# Mutations in a minibinder against a Maricaulis RelE/ParE family toxin

The target was a type II toxin-antitoxin system RelE/ParE family toxin from Maricaulis, or possibly one domain of it.

Target sequence: MGRDWRLTPLAEQSLREIARWTIETFGQNQAAAYMNDLIARCSELANGQAFEQNCSQLVDSAMPEDMCFSRCGQHFIVFVRDSDFVTIIEILHARSNLPARLSNLGEK

Starting binder: MDVSERIVERARRRFPGLSESELNSMRVLLRIAENDPEYARVALQVLLRLRRDPEFKELVRRHFRELGFEDVVEALER

Co-folded model of the target and the binder:
């Protein structure tokens, strides 16, 4: 059975910014395909059907033990999982400074 | 309570094969369309891919027309 998932306000903003950049760069049809991939990955993570890794593999600082990521296209979907939900914390570009960005998310 | 949640609940009742994850996909995409009309076409394109069921697609199309995105719906039906 699938679990539920949700986006934080930060992750929603990131998703909108990704859509904006993709529309401006590649057009509406490619943006729809990419957005579909990101949304489908969130569902796959909630269902336990996607590869995921613990963020501690990317940063050596103190991270929430349950914070994980999954790569989809050019982005990492960063999330936490509990028994009822996958909460998407942020969606980060793979070429960003991931250790710095993840460390900032962990401080919250 | 809000419009997006009412449509998601209607879909849950009419299409019992939709998973909670698929209903959440609807919720997110509807919120994007409501908050940023410039993305309505992208949101609708993704929503129409959730299910092959023509009745589901028509529920989604009708809702977008009610939101004022009639031109977007017509452009995708070409």
């Amino acid at each position: 059975m699938g679990r539920d998932w949700r986006l934080t306000p930060l992750a929603e903003q990131s998703l909108r910014e990704i859509a904006r950049w993709t529309i401006e760069t590649f057009g509406q049809n490619q943006a729809a395909a990419y957005m579909n991939d990101l949304i489908a990955r969130c569902s796959e993570l909630a269902n336990g059907q996607a590869f995921e890794q613990n963020c501690s593999q990317l940063v050596d600082s103190a991270m929430p033990e349950d914070m994980c990521f999954s790569r989809c296209g050019q982005h990492f979907i960063v999330f936490v999982r509990d028994s009822d939900f996958v909460t998407i914390i942020e969606i980060l570009h793979a070429r960003s400074n991931l250790p710095a960005r993840l460390s900032n998310l962990g401080e919250k | 309570m809000d419009v997006s949640e009412r449509i998601v609940e209607r879909a849950r009742r009419r299409f019992p094969g939709l998973s909670e994850s698929e209903l959440n996909s609807m919720r997110v995409l509807l919120r994007i369309a409501e908050n940023d009309p410039e993305y309505a076409r992208v949101a609708l394109q993704v929503l129409l891919r959730l299910r092959r069921d023509p009745e589901f697609k028509e529920l989604v199309r009708r809702h977008f027309r009610e939101l004022g995105f009639e031109d977007v719906v017509e452009a995708l039906e070409r």

All structures and binding outcomes were computed, and none was measured.

## Charged side chains of binder helices 2 and 3

Mutation E20T versus the starting design, the first incumbent: predicted equivalent. Binder E20, in helix 2, had sat close to the like charge of target D4, whereas threonine rested against that residue. Removing the apparent repulsion brought no clear gain, and the mutation was not kept.

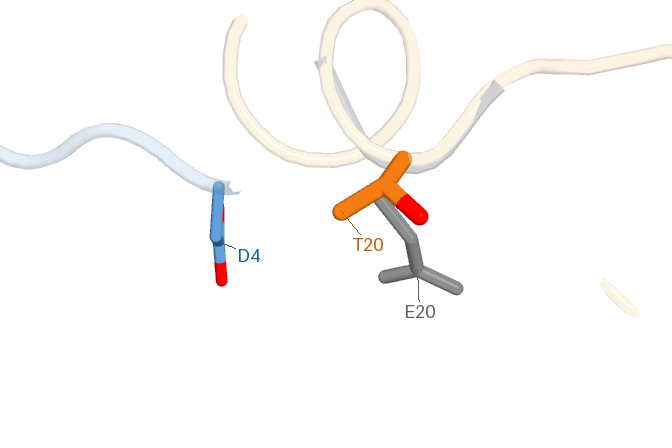
Binder E20T beside target D4, with the old side chain in gray, the new one in orange and target residues in blue. Throughout, dashed lines are the polar contacts of just the one model drawn; the text follows the consensus of the predictions, so the two can differ.

The variant carrying R31K was predicted to bind about as well as the incumbent. Further along helix 2, lysine preserved the arginine's salt bridge to target E12 and also packed against it, while binder D36 gained a salt bridge to target R20. Either positive side chain seemed adequate, and R31 stayed.

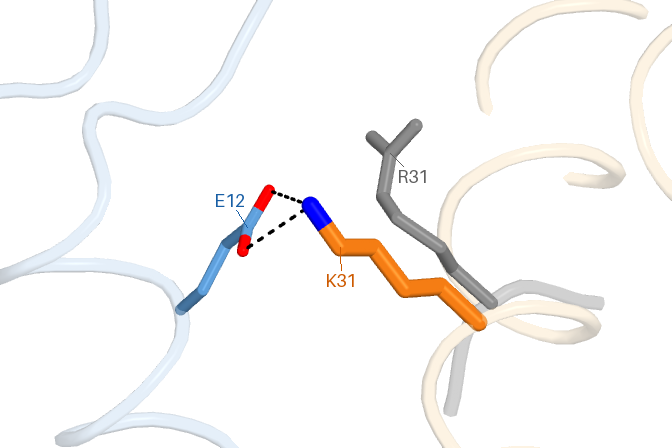
Binder R31K with target E12.

Per the model, I32V, D36N and E38F together probably left recognition of the target intact. Binder position 32 touched the target only lightly as either residue. In the following loop, N36 lost the aspartate's salt bridge to target R16. In helix 3, F38 traded a salt bridge to target R20 for packing against R20 and I23, and binder Y39 lost its hydrogen bond to that arginine. The new packing may have offset the polar losses. None of these mutations was retained.

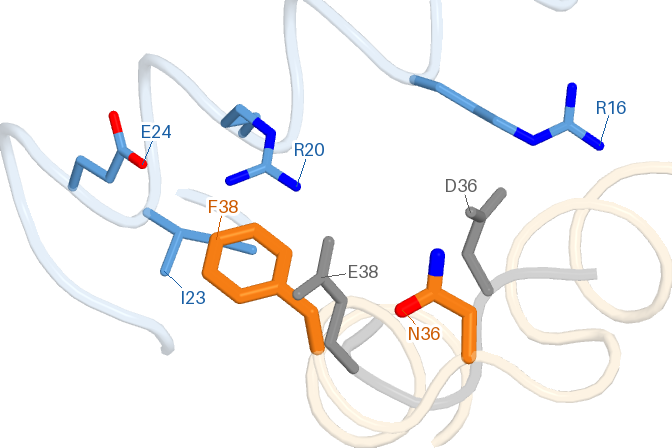
Binder E38F and D36N with target R16, R20, I23 and E24.

## Contacts with the target's helices and strands

V46I against the incumbent: equivalent in predicted binding. Binder V46, in helix 3, lay against target A32 and N36, and the larger isoleucine also reached target M35. There was apparently room for an extra methyl group but little reward for it, so valine remained.

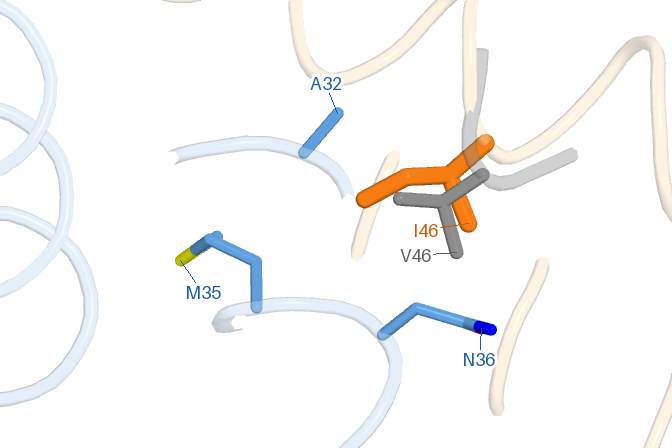
Binder V46I with target A32, M35 and N36.

A binder with N24L underperformed the incumbent in predicted binding. Binder N24, in helix 2, had packed against target W5 and hydrogen-bonded to its backbone. Leucine cannot make that side-chain bond, which suggested that a polar group was useful beside this target strand. The variant could not be placed on the target with confidence, however, so the explanation was tentative. It was discarded.

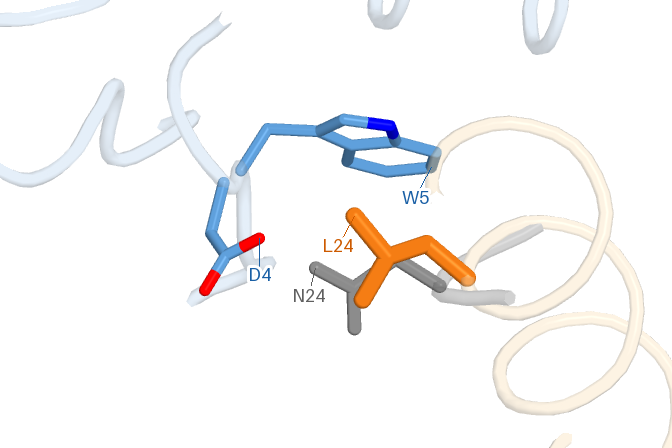
Binder N24L near target D4 and W5.

According to the model, Y39F probably enhanced recognition of the target, and by a large margin. Binder Y39, in helix 3, had hydrogen-bonded to target R20 and packed against R20 and I23. Without the hydroxyl, the ring settled against target L15, R16, A19 and M35. Binder I32 and D36 also gained packing against target R16, although binder Q45 lost its hydrogen bond to target N29 and binder E38 came near the like charge of target E24.

Burying a hydroxyl is costly unless it finds a good partner, so a wholly nonpolar ring plausibly fitted better into this largely hydrophobic patch. Y39F was carried forward in the new incumbent.

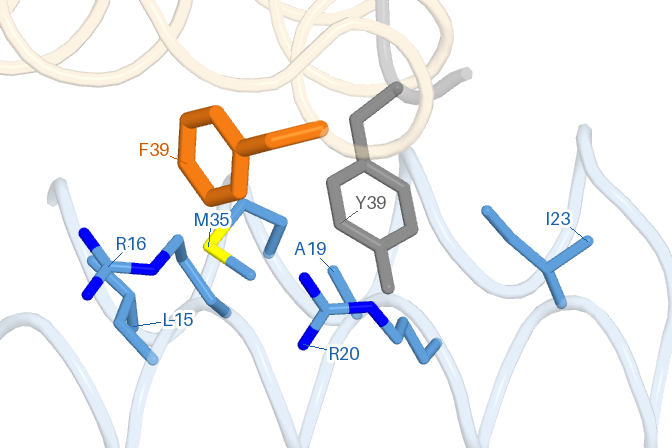
Binder Y39F among target L15, R16, A19, R20, I23 and M35.

L67G compared with the new incumbent: predicted equivalent. This position in binder helix 4 had no consistent contact with the target as either residue, though binder E20 again approached target D4. Glycine generally destabilizes helices, so the result was no assurance about the binder's own stability. L67 stayed.

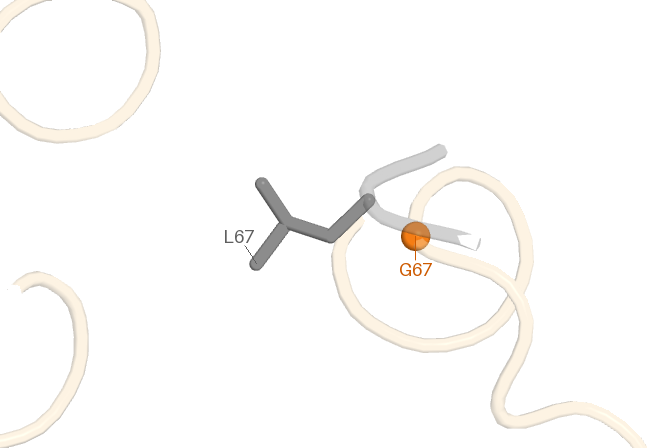
Binder L67G, with no target residue close enough to be drawn.

The variant combining V28Y, R41S and R49L matched the incumbent in modelled binding. Binder V28, in helix 2, had packed against target W5 and L7. Tyrosine kept these contacts, extended to target R6 and E12, and hydrogen-bonded to the backbone of target L7. In helix 3, S41 gave up the arginine's hydrogen bonds to target Q28, and position 49 shifted from target A32 to N36. Binder N24 gained a hydrogen bond to target D4, while binder S25 lost one to target S43. Gains and losses may have cancelled, and the set was not adopted.

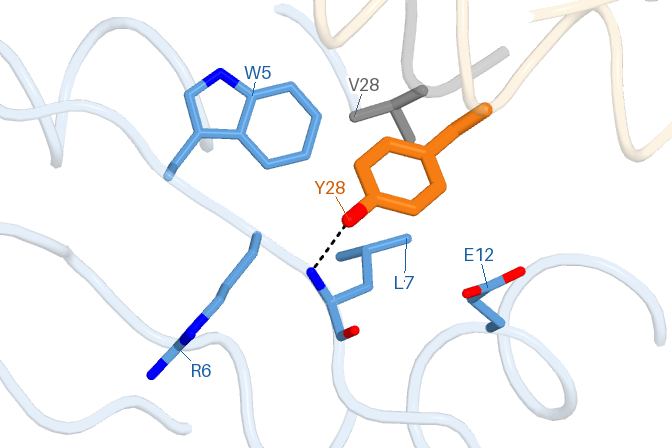
Binder V28Y with target W5, R6, L7 and E12.

## Around target E12, R20 and Q28

Per the model, R31L, E38L and V42A together probably impaired recognition severely. The two leucines removed the binder's salt bridges to target E12 and R20. Binder V42 had nestled against target I23, A31 and M35, whereas alanine reached only target A32, and binder V46 also lost contact with target M35. Weaker charge pairing and an underfilled hydrophobic patch were both plausible causes, but their shares could not be separated. The incumbent stood.

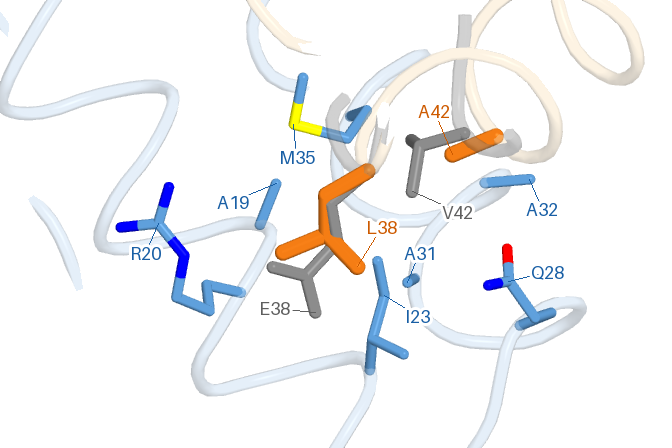
Binder V42A and E38L with target A19, R20, I23, Q28, A31, A32 and M35.

R31Q, E38Q and Q45E versus the incumbent: predicted worse. Binder Q31 had no lasting contact in place of the salt bridge to target E12, and Q38 kept only a hydrogen bond to target R20. In helix 3, binder E45 still lay against target A32 but no longer against Q28. The same salt bridges had now vanished in two weaker variants, which hinted at their value without isolating either. These mutations were dropped.

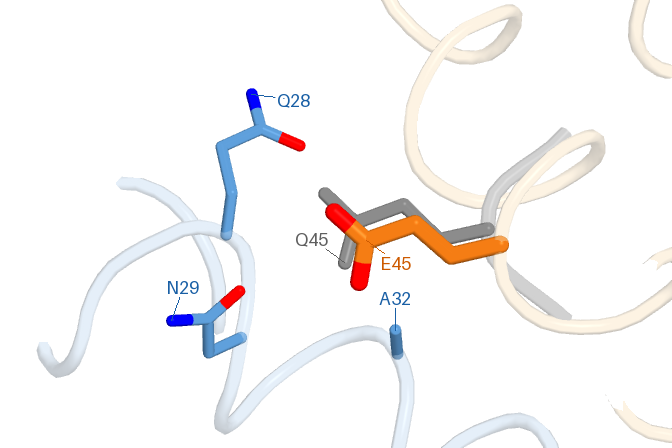
Binder Q45E near target Q28, N29 and A32.

The binder carrying E20R, N24T and I32L was predicted to outperform the incumbent by a wide margin. Binder E20 had held no stable contact, and arginine only grazed target G2 and D4, although its charge was better suited to the aspartate. T24 kept the packing against target W5 and hydrogen-bonded to target D4 in place of the W5 backbone. L32 stayed against target R16 but left E12.

Nearby, binder S21 gained hydrogen bonds to target W5 and S43, and binder F39 gained packing against target R20. Some contacts disappeared, including the hydrogen bond from binder S25 to target S43. Helix 2 may have seated better along the target strand, but no single mutation could be credited. All three were carried forward in the new incumbent.

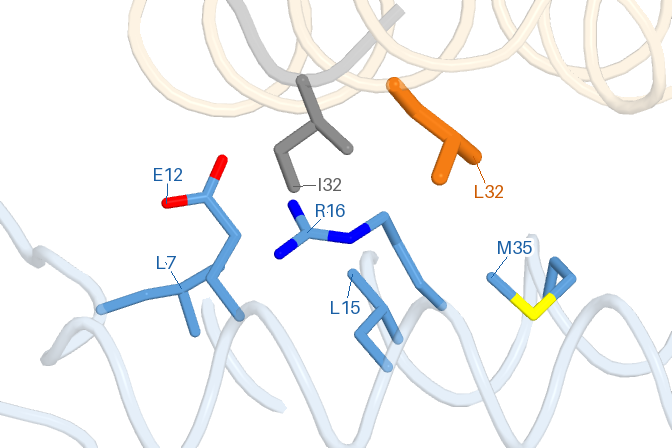
Binder I32L with target L7, E12, L15, R16 and M35.

In the model, R41A probably left recognition unchanged. Alanine packed against target Q28 as the arginine had, and binder R49 gained contact with target N36. The long, charged side chain at binder position 41 therefore seemed dispensable, but with no gain the mutation was not kept.

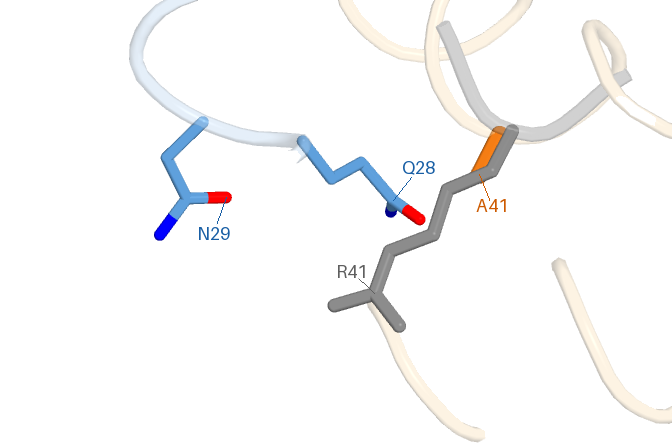
Binder R41A near target Q28 and N29.

V28A, R41A and V46I against the incumbent: worse in predicted binding. Binder A28 only brushed target W5 and L7, where valine had packed, and A41 scarcely reached target Q28. Binder I46 again added target M35, while binder S21 lost its hydrogen bond to target S43. R41A had been neutral alone, as had V46I in an earlier background, so the small side chain at position 28 was the likeliest cause. The variant was set aside.

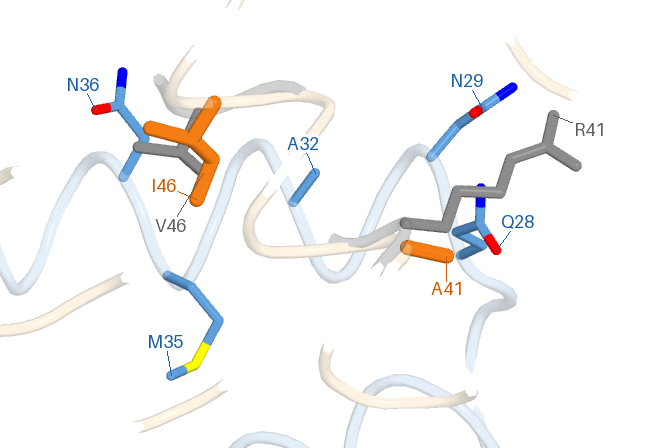
Binder V46I and R41A with target Q28, N29, A32, M35 and N36.

A variant with L32I, R41E and R49D fell short of the incumbent in computed binding. Binder position 32 moved from target R16 to L15, E41 still packed against target Q28, and position 49 remained only loosely in touch with the target. Binder Q45 regained its hydrogen bond to target N29. These contacts did not readily explain the loss. Replacing two arginines with acids might have been unfavorable against a target with a net negative charge, but this was not isolated. The incumbent was retained.

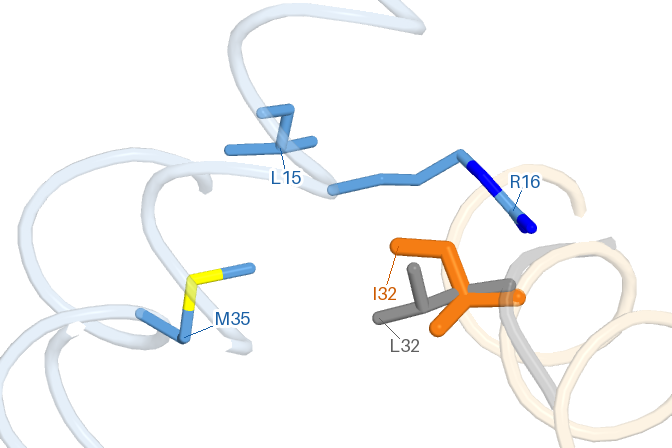
Binder L32I with target L15, R16 and M35.

## Binder helix 2 and its neighbors

Per the model, S21L, V46I and L76A together probably preserved recognition. Binder S21, in helix 2, had hydrogen-bonded to target S43 and, through its backbone, to target W5. Leucine lost those bonds and packed against target S43 and N47. Binder I46 reached target M35, and position 76, in helix 5, had no regular target contact before or after. Binder F39 lost packing against target R20 and I23, while binder L29 gained it against target I39. Added packing may have balanced the losses, and nothing was carried forward.

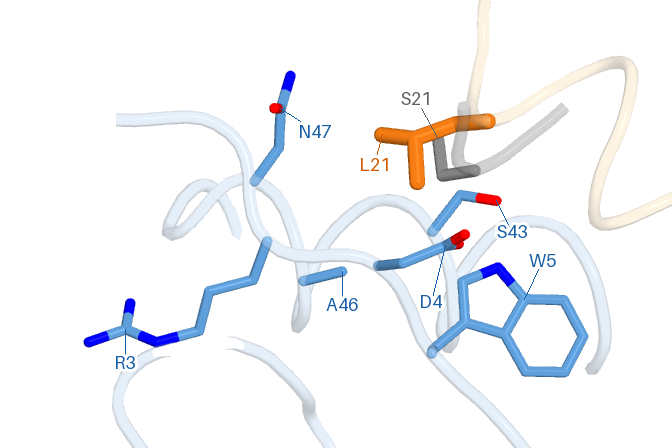
Binder S21L with target R3, D4, W5, S43, A46 and N47.

S25T versus the incumbent: predicted worse. Binder S25 had lain lightly against target W5, I39 and S43, and threonine packed against target I39. Although binder L32 and E38 also gained contacts, binder S21 lost its backbone hydrogen bond to target W5, and binder F39 lost packing against target R20 and I23. The added methyl group may have nudged the binder out of its preferred seat. Serine stayed.

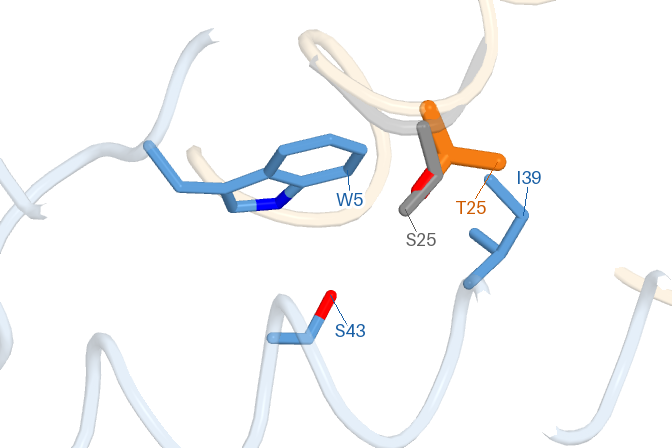
Binder S25T with target W5, I39 and S43.

The binder with L32E was predicted to bind less well than the incumbent. Leucine had packed against target R16. Glutamate formed a salt bridge with that arginine but also lay close to the like charge of target E12. Binder D36 lost its own salt bridge to target R16, and binder F39 lost packing against target R16 and R20 while gaining M35. The new charge pair appeared to displace an existing one and bring repulsion with it, so L32 remained.

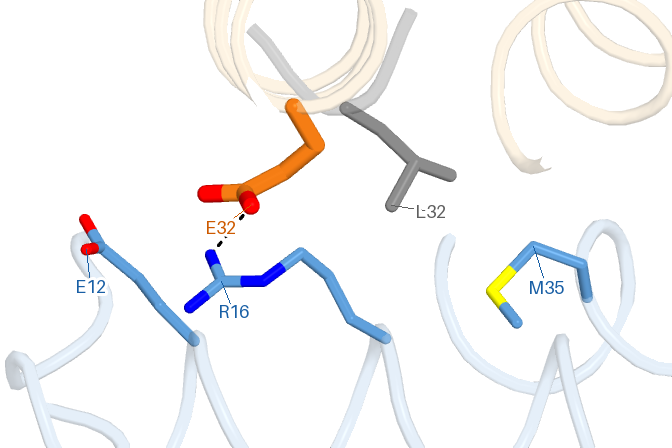
Binder L32E with target E12, R16 and M35.

According to the model, L32I, F39L and R49Q together probably left recognition intact. Binder I32 packed against both target L15 and R16. L39 kept the ring's contacts with target R16, A19 and R20 but missed I23, and Q49 only skimmed target N36. The hydrogen bond to target S43 passed from binder S21 to S25, and binder Q45 bonded to target N29. In this combination, position 39 apparently did not need to be aromatic. The result also made L32I a less likely cause of the earlier loss with R41E and R49D. The incumbent was unchanged.

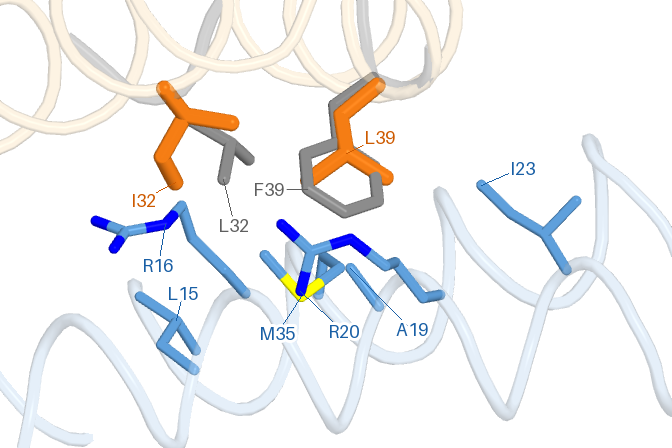
Binder F39L and L32I with target L15, R16, A19, R20, I23 and M35.

S21Y against the incumbent: predicted worse. Tyrosine hydrogen-bonded to target N47 and the backbone of target R3, and packed against target S43, A46 and N47, but the serine's hydrogen bonds to target W5 and S43 were gone. The variant containing S21L had lost the same bonds without a net penalty, so the bulk of the ring may have been the problem. The contacts alone did not settle this, and S21 was kept.

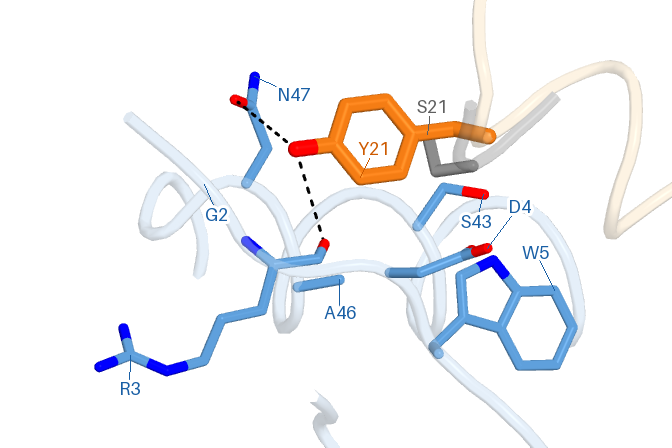
Binder S21Y with target G2, R3, D4, W5, S43, A46 and N47.

## The whole interface

The best design carried E20R, N24T, I32L and Y39F. It was predicted to bind far better than the starting design, and its interface was modelled with confidence.

Final binder: MDVSERIVERARRRFPGLSRSELTSMRVLLRLAENDPEFARVALQVLLRLRRDPEFKELVRRHFRELGFEDVVEALER

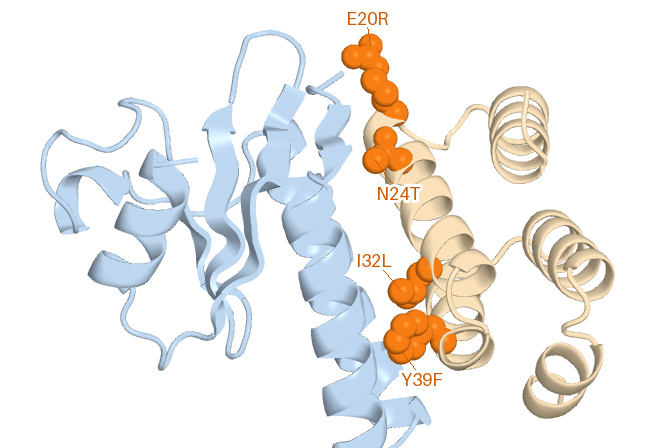
The final complex, with the target in pale blue, the binder in pale orange and the side chains that differ from the start as orange spheres.

The predictions favored nonpolar side chains from binder helix 3 against the target's helices. The clearest case was position 39, against target R16, A19, R20 and I23, where phenylalanine far surpassed tyrosine and leucine was tolerated in a combination. Binder V42 covered target I23, Q28, A31, A32 and M35, and shrinking it was part of a large predicted loss. Position 46 accepted valine or isoleucine.

Along helix 2, the predictions favored small polar residues at binder positions 21, 24 and 25, near target D4, W5 and S43, although leucine was tolerated at 21 in a combination. Position 28 appeared to need at least the bulk of valine against target W5 and L7, and position 32 suited a branched hydrophobic residue beside target R16. R20, T24 and L32 of the binder were supported as a set, with their separate contributions unresolved.

Salt bridges joined binder R31 to target E12, binder D36 to target R16, and binder E38 to target R20. The predictions favored keeping arginine or lysine at 31, while the two acids could be replaced in a variant that put phenylalanine at 38. They argued against N24L, S25T, L32E and S21Y and, less directly, against alanine at 28 or 42 and acids at both 41 and 49. Several of these mutations added contacts, but what seemed to matter more was whether the neighboring packing and polar bonds survived.